# A helical minibinder on the basic surface of a DUF4326 protein

The surface covered by this binder consists mostly of loops, where arginine and lysine side chains surround an exposed proline, a tyrosine and a phenylalanine. It belongs to a DUF4326 domain-containing protein from Bacteroidetes bacterium ADurb.Bin028, and its partner is a helical minibinder of 94 residues. All structures and effects on binding described here come from computation, and none from experiment.

Target sequence: MKRVQRKRTKGYRIPENTKYVGRPTKWGNPFRVEDLGAEESVKRYKECILNNAMCYYYIDEIEASIQFDRFKWMSENLEQLRGFDLACFCSLSVPCHADALIELLS

Starting binder sequence: GEMLEKIKNFLEEVKNMNEDELEEFIDEISYDFFESIWEYAKNEKKLELFIELLESYGDSKIVKALKKAIKKSEKDEAEFAAYFIDFLFDIIAQ

Predicted starting complex, target first:
Amino acid sequence: MKRVQRKRTKGYRIPENTKYVGRPTKWGNPFRVEDLGAEESVKRYKECILNNAMCYYYIDEIEASIQFDRFKWMSENLEQLRGFDLACFCSLSVPCHADALIELLS
Amino acid sequence: GEMLEKIKNFLEEVKNMNEDELEEFIDEISYDFFESIWEYAKNEKKLELFIELLESYGDSKIVKALKKAIKKSEKDEAEFAAYFIDFLFDIIAQ
Repeated sequence: MKRVQRKRTKGYRIPENTKYVGRPTKWGNPFRVEDLGAEESVKRYKECILNNAMCYYYIDEIEASIQFDRFKWMSENLEQLRGFDLACFCSLSVPCHADALIELLS
Repeated sequence: GEMLEKIKNFLEEVKNMNEDELEEFIDEISYDFFESIWEYAKNEKKLELFIELLESYGDSKIVKALKKAIKKSEKDEAEFAAYFIDFLFDIIAQ
């Protein structure tokens, strides 16, 4: 499994045997890099998948419930990604949530 | 019902957004909107009704991208969302 950078150019399509894991898919990382930086964003994403019942990053109860259900779904469905390369818009030179997904499946 | 109301609320919010506003708004919308469309159009087999609803909101870039994506998607809402991103950026990158 490897990362693929999805380009923003017209006509771009992700390669075969590749799944897009960015927003607004269920795999998208809700911890914005713009707010937290790449390392903290990815750390929180990975922690919430591994320990979804203990993810306390959300203050708002409605948002916390939505994200809890989503991370629970991810933890239960992670095997769907096995055998695919993972695409998002992030530069390959920067850590992203796709690295976390690949690591969790290794 | 509640699914259709979520869909209508989303379409009402985005119908006049420009490209920058749309990119910011999409980052704020959780995946559950796309799941609601999938349930309504595909699982409840109301694709034609969903297309008619979309067309009542005009022919904006988001309406075009949603229409193309829901028609092409076969497996699930994740595939639908991924196609939506593909088609939306094709239209924006004119």

In the starting model, binder helix 6 supplies most of the contacts. Its A81, A82, I85 and F89 lie across a patch that includes target Y20, P24, T25 and F89 (both chains have a phenylalanine at position 89). Its acidic residues E77, D86 and D90 pair with target K26, R6 and R13, respectively. From binder helix 3, Y31 and E35 reach target K26, and F34 rests on target P24.

Each variant is made from, and compared with, the best design so far, called the template.

## Helices 3 and 6 and the binder's tail

E77W reduces predicted binding. In the starting design, this helix 6 glutamate forms a salt bridge with target K26. Tryptophan removes the charge and adds a large ring, and the model can no longer place the binder reliably. Either change could be responsible, and the starting design remains the template.

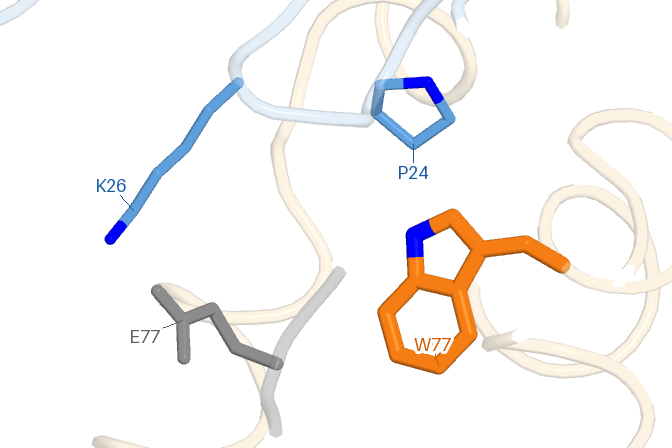
E77W laid onto the earlier design's pose near target P24 and K26, with the old side chain in gray, the new one in orange and target residues in blue. Each close-up shows one of several predicted models, with close polar atoms joined by dashes; the description keeps to bonds found in a majority of the models.

With K42Q, the modelled interface improves. Neither lysine nor glutamine at this helix 3 position keeps a steady contact with the target. Elsewhere, binder D20 and E23 gain salt bridges with target R8, while binder A81 and I85 leave target P24. Removing a positive charge may suit so basic a partner, although no local contact explains the gain. The variant becomes the template.

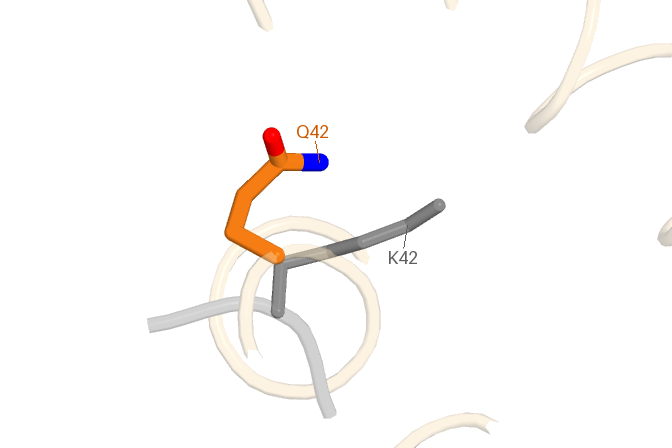
K42Q, with no target residue near enough to be drawn.

E77L underperforms by a wide margin in silico. In the current template, binder E77 only grazes target P24, T25 and K26, yet the leucine variant has no dependable binding pose. A lost salt bridge therefore cannot explain both this result and that of tryptophan. More plausibly, a hydrophobic side chain is a poor substitute for an acid near this positively charged loop. E77 stays.

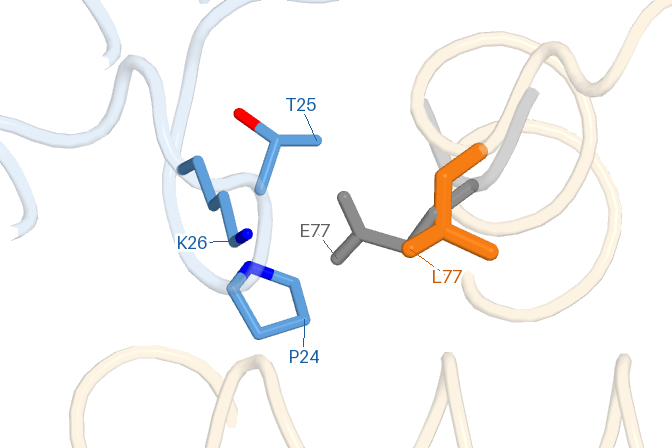
E77L beside target P24, T25 and K26.

A93Q makes the binder less likely to bind, by the model. The alanine, in the binder's C-terminal tail, rests against target K10, whereas glutamine hydrogen-bonds to the backbone of target R8 and K10. Binder I85 also returns to target P24, but binder D20 and E23 lose their salt bridges with target R8. The new bonds apparently do not repay that loss, and alanine is retained.

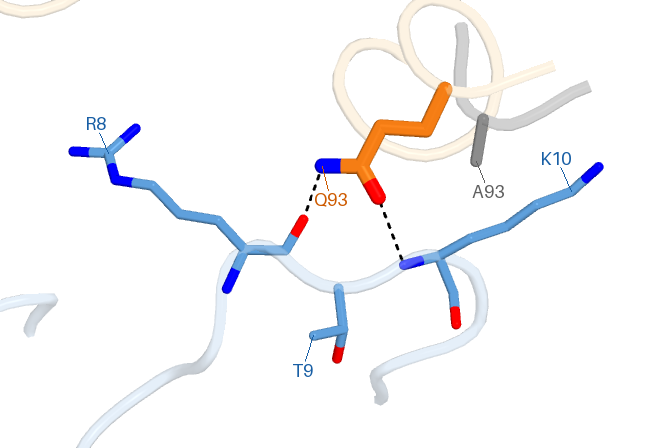
A93Q with target R8, T9 and K10.

The modelled interface deteriorates sharply with A78S+F87Y. In the template, these helix 6 residues lie against target T25 and R13, respectively. Each replacement adds a hydroxyl group, which is costly to bury without a hydrogen-bond partner. The variant cannot be positioned with confidence, and the blame cannot be divided between its replacements. Neither is kept.

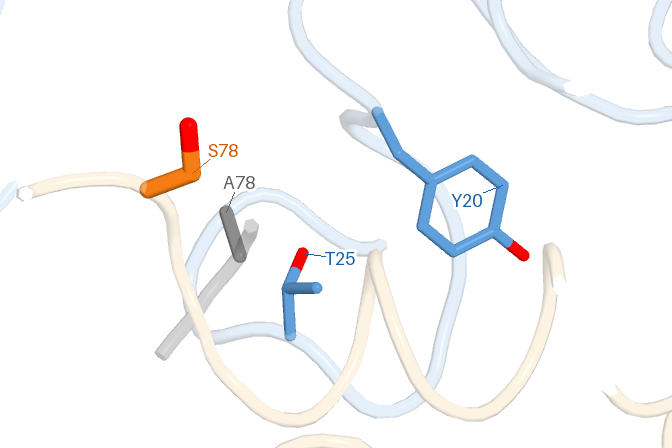
A78S laid onto the earlier design's pose, with target Y20 and T25.

## Helix 2 and the target's R8

E19P greatly improves predicted binding. The glutamate in binder helix 2 only brushes target R8, whereas proline packs against it. Binder Y31 and F34 also gain contact with target T25, and binder I62 with target R13, while binder I85 leaves target F89 and binder F87 leaves target R13. Proline offers a nonpolar ring to the arginine's long side chain and restricts the local backbone, and either property may help seat the helix. The template now carries E19P+K42Q.

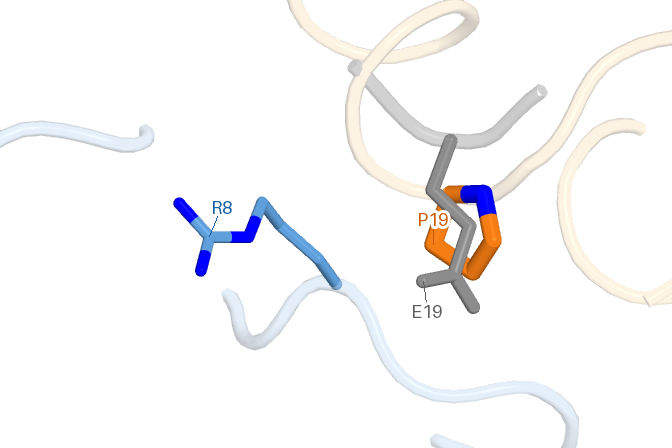
E19P next to target R8.

## Helices 5 and 6 and the target's R13 to Y20 segment

Predicted binding is greatly reduced by A78N. In the new template, binder A78 sits against target K19 and forms a backbone-to-backbone hydrogen bond with target Y20. With asparagine, the model finds no trustworthy arrangement of the chains. Backbones this close probably leave little room for a larger, polar side chain, a reading also consistent with the earlier serine variant. Alanine stays.

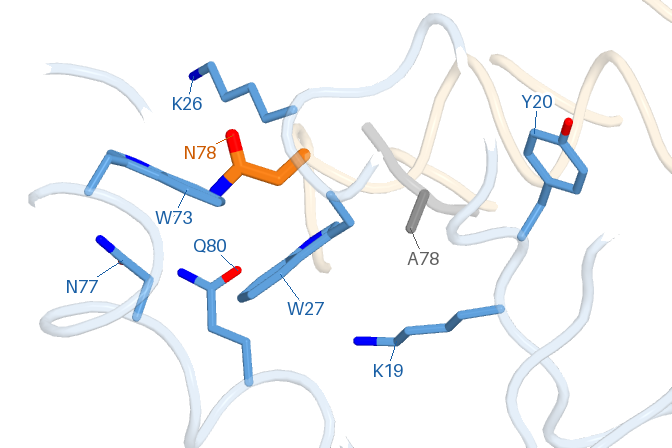
A78N laid onto the earlier design's pose, among target residues including K19, Y20, K26 and W27.

K61E also underperforms badly in silico. This helix 5 position makes no lasting target contact as lysine or as glutamate, but the interface shifts. Binder I26 leaves target F89 and binder Y31 leaves target T25, while binder D27, A78 and A82 gain packing against target R23, T25 and Y20. The cause appears indirect, and the variant is dropped. Extra negative charge is evidently not favored everywhere, even against a basic surface.

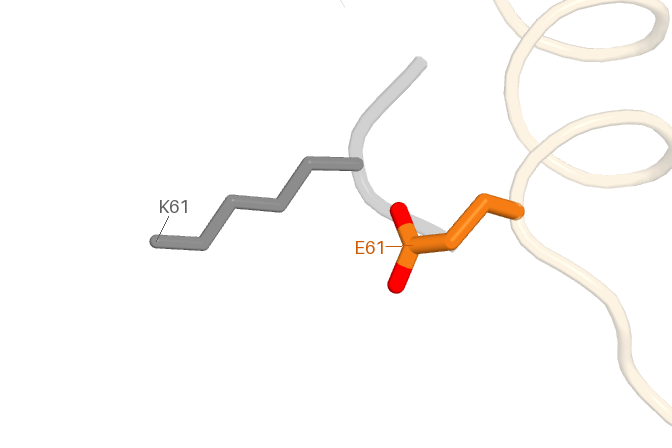
K61E, with the old binder laid onto the new pose and no target residue close enough to show.

A82G+F87V outperforms the template in silico. In helix 6, binder A82 packs against target I14, while glycine only skims target I14 and Y20. Binder position 87 has no steady target contact before or after. A close approach of like charges, between binder D27 and target E34, disappears. Smaller side chains may let the binder settle more comfortably, although this variant alone cannot show which replacement matters. Both join the template.

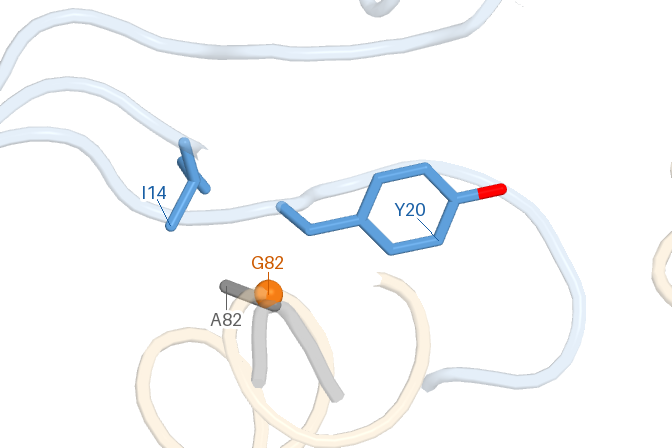
A82G with target I14 and Y20.

With D76P, the modelled interface deteriorates severely. The aspartate, in the loop before binder helix 6, lies against target K19 and forms a salt bridge with it. Proline holds no contact there, and binder A78, A81 and P19 lose their packing against target K19, Y20 and R8, respectively. Both the missing charge and a constrained loop could contribute, so the residue that helps at binder position 19 is no general remedy. D76 is retained.

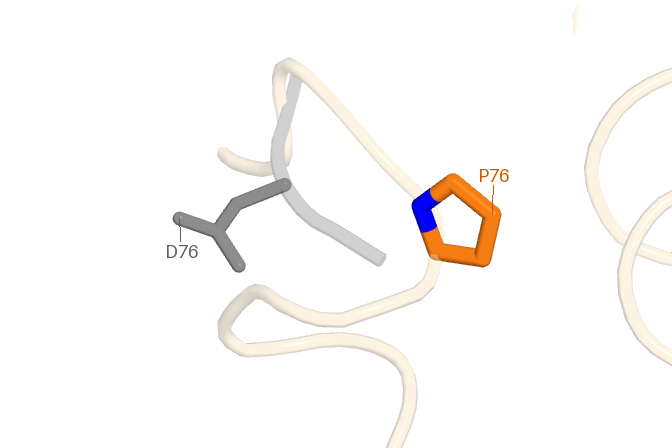
D76P, with the old binder laid onto the new pose and no target residue within drawing range.

Y83N leaves predicted binding essentially unchanged. The helix 6 tyrosine packs against target I14, which the shorter asparagine hardly reaches. Binder E28 gains a salt bridge with target R32, while binder D90 loses its bridge with target R13 and binder F34 leaves target T25. These changes may offset one another, and the aromatic ring seems dispensable. The template keeps Y83.

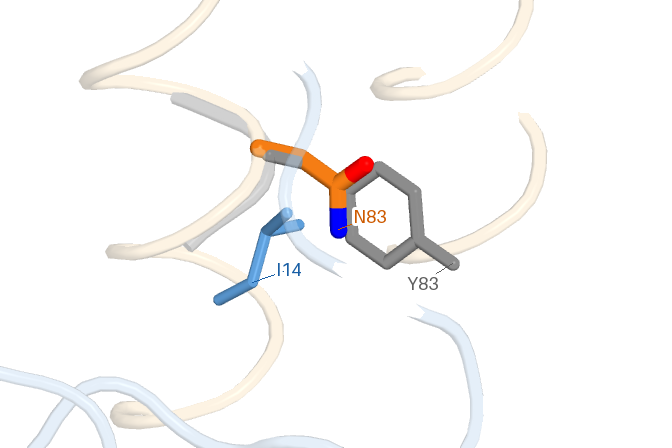
Y83N beside target I14.

G82F makes the binder far less likely to bind, by the model. Glycine lies just within reach of target I14 and Y20, and the phenylalanine variant has no well-defined pose. The likely reason is crowding: where a helix passes close to the target, even hydrophobic neighbors may be unable to accommodate a large ring. Glycine remains.

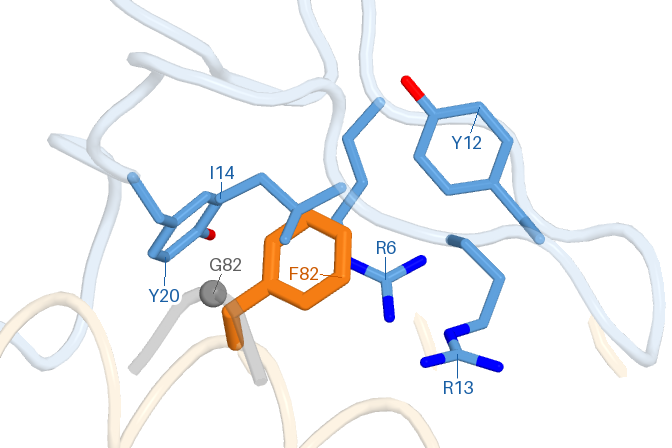
G82F among target R6, Y12, R13, I14 and Y20.

## Acidic residues facing the target's R8, K19 and K26

E23D+E77F strongly reduces predicted binding. In the template, binder E23 forms a salt bridge with target R8 and packs against target R8 and F89. Binder E77 now rests on target T25 and hydrogen-bonds to the backbone of target K26. Aspartate keeps the charge but shortens the reach, and a phenylalanine side chain cannot make that hydrogen bond. The variant's placement is uncertain, so the two effects cannot be separated, and neither replacement is adopted.

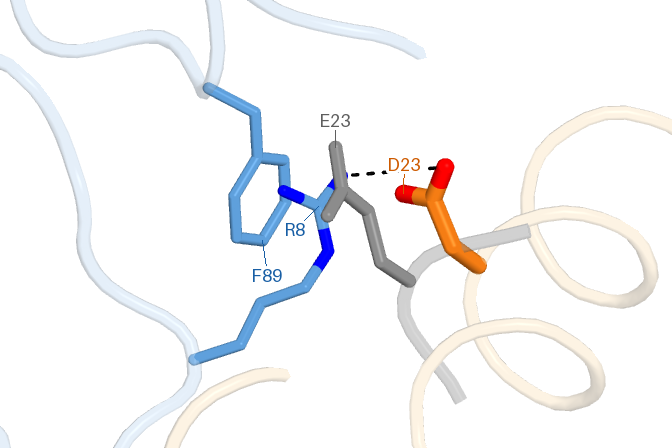
E23D with target R8 and F89.

Q42K+E79Q underperforms markedly in silico. The restored lysine at binder position 42 still has no steady partner, while Q79 in helix 6 packs against target K19, which the glutamate scarcely meets. Binder D90 gains a hydrogen bond to the backbone of target G11, but binder I26, I29 and F34 lose packing against target F89, P24 and T25. The variant undoes an earlier gain and makes the binder more positive at both sites, so either replacement may be at fault. The template stands.

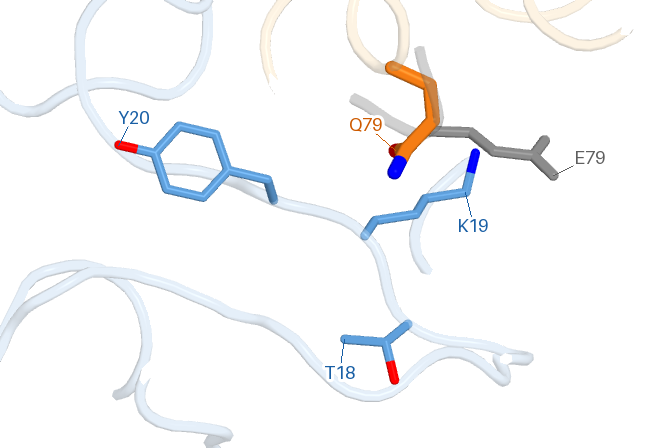
E79Q near target T18, K19 and Y20.

For E23N+D76Y, predicted binding is again greatly reduced. The replacements remove the acidic groups that pair with target R8 and K19, and the model settles on no reliable complex. Losing salt bridges in separate parts of the interface is a plausible cause, though the share of each is unknown. Both acids stay.

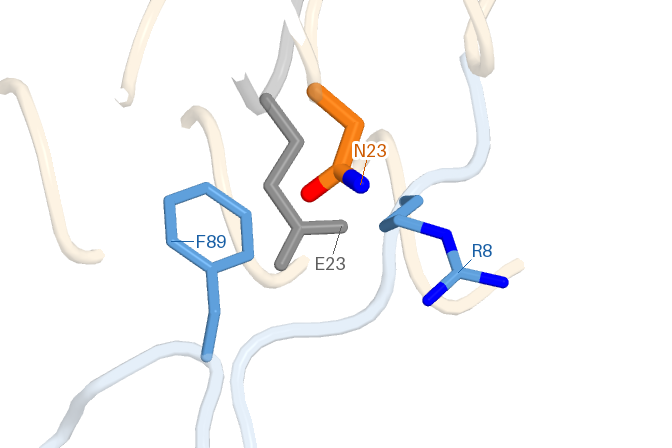
E23N laid onto the earlier design's pose, with target R8 and F89.

The modelled interface deteriorates steeply with E23R+E77A. Binder R23 brings a positive charge close to target R8, where glutamate offers a salt bridge, and binder A77 gives up the contacts with target T25 and K26. Binder P19 also leaves target R8, binder D76 stops packing against target K19, and binder D27 loses its salt bridge with target R23. Charge repulsion probably contributes, but it is not tested apart from the alanine. The variant is set aside.

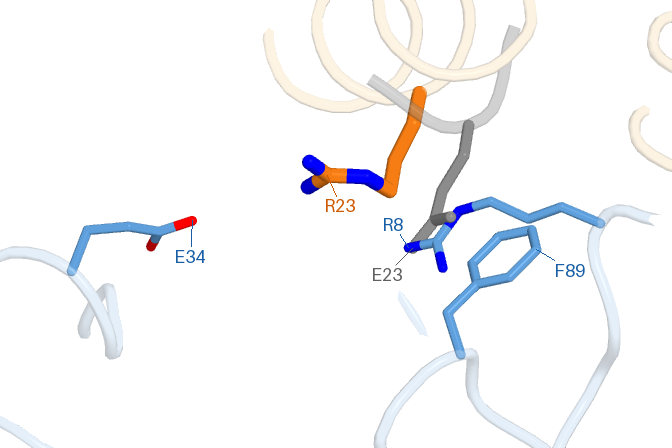
E23R with target R8, E34 and F89.

## Nonpolar packing at the target's I14 and P24

G82A reduces predicted binding. The restored alanine packs against target I14 again, but binder Y83 loses its own contact with that residue, while binder Y31 gains one with target P24. Because binder V87 is still present, this variant isolates position 82 and shows that glycine itself is favored. Together with G82F, it suggests that the penalty grows with side-chain size. The template keeps G82.

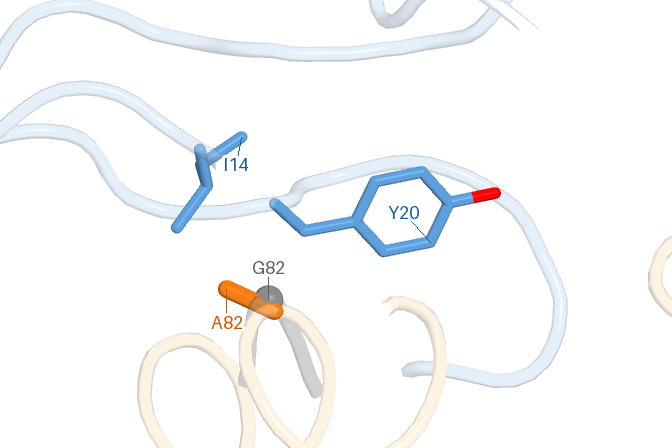
G82A beside target I14 and Y20.

With F34Q, the binder is much less likely to bind, by the model. The helix 3 phenylalanine covers target P24 and T25, and aromatic rings are generally good partners for proline. Glutamine puts a flexible, polar group in its place, and no convincing pose emerges. Loss of nonpolar packing is the likely cause, and the replacement is not kept.

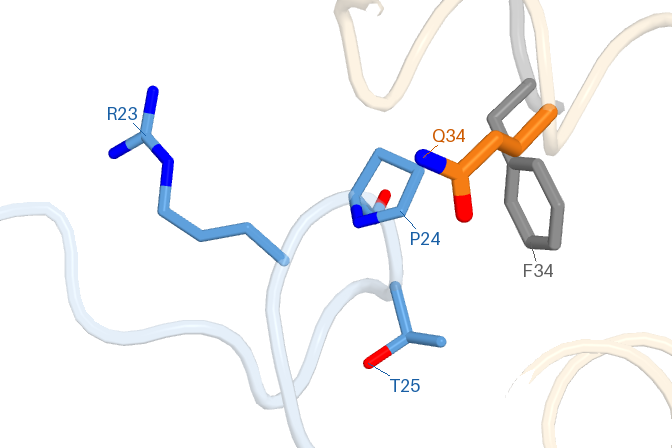
F34Q laid onto the earlier design's pose, with target R23, P24 and T25.

F34A likewise underperforms heavily in silico. Alanine still touches target P24 but no longer reaches T25. Binder P19 loses contact with target R8, and binder Y83 and D86 stop packing against target I14. Since a polar and a small nonpolar replacement both fare poorly, the broad ring probably helps hold the whole binder in position. F34 stays.

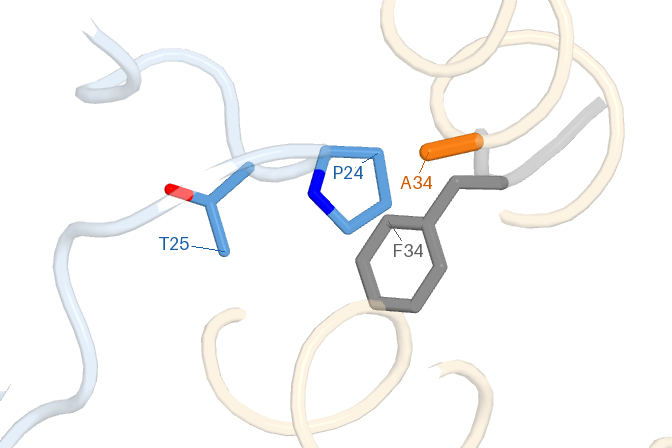
F34A with target P24 and T25.

## The interface as a whole

The best design is E19P+K42Q+A82G+F87V. Its predicted binding is greatly improved over the start, and its interface is modelled with confidence.

Final binder sequence: GEMLEKIKNFLEEVKNMNPDELEEFIDEISYDFFESIWEYAQNEKKLELFIELLESYGDSKIVKALKKAIKKSEKDEAEFAGYFIDVLFDIIAQ

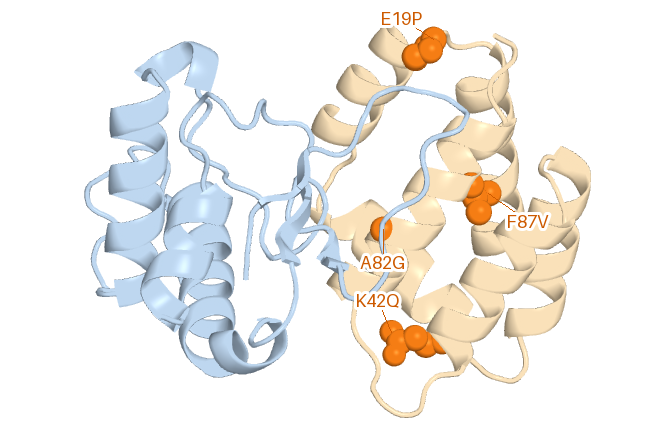
The final complex, with the target in pale blue, the binder in pale orange and the side chains that differ from the start as orange spheres.

The predictions favor a binder that places acids directly opposite the target's basic residues. Binder D20 and E23 pair with target R8, D27 with target R23 and R32, D76 with target K19, D86 with target R6, and D90 with target R13, while binder E77 bonds to the backbone of target K26. Single replacements support keeping D76 and E77. The evidence for E23 comes only from double variants, and that for the other acids only from their modelled contacts.

Among these charges, the predictions favor nonpolar residues sized to their sites. On the binder, that means a large ring at 34 over target P24 and T25, proline at 19 against target R8, alanine at 78 where the backbones meet, and glycine at 82 beside target I14 and Y20. Binder I26, I85 and F89 add packing around target F89, Y20 and R6. Position 83 tolerates asparagine, and glutamine is preferred to lysine at 42.

The changes to avoid, by the model, are added bulk at binder positions 78 and 82, hydrophobic residues at 77, proline at 76, loss of the ring at 34 and, probably, positive charge facing target R8. Glutamate at 61 and glutamine at 93 are also disfavored: an extra acid or hydrogen bond may bring no predicted benefit when contacts elsewhere are lost.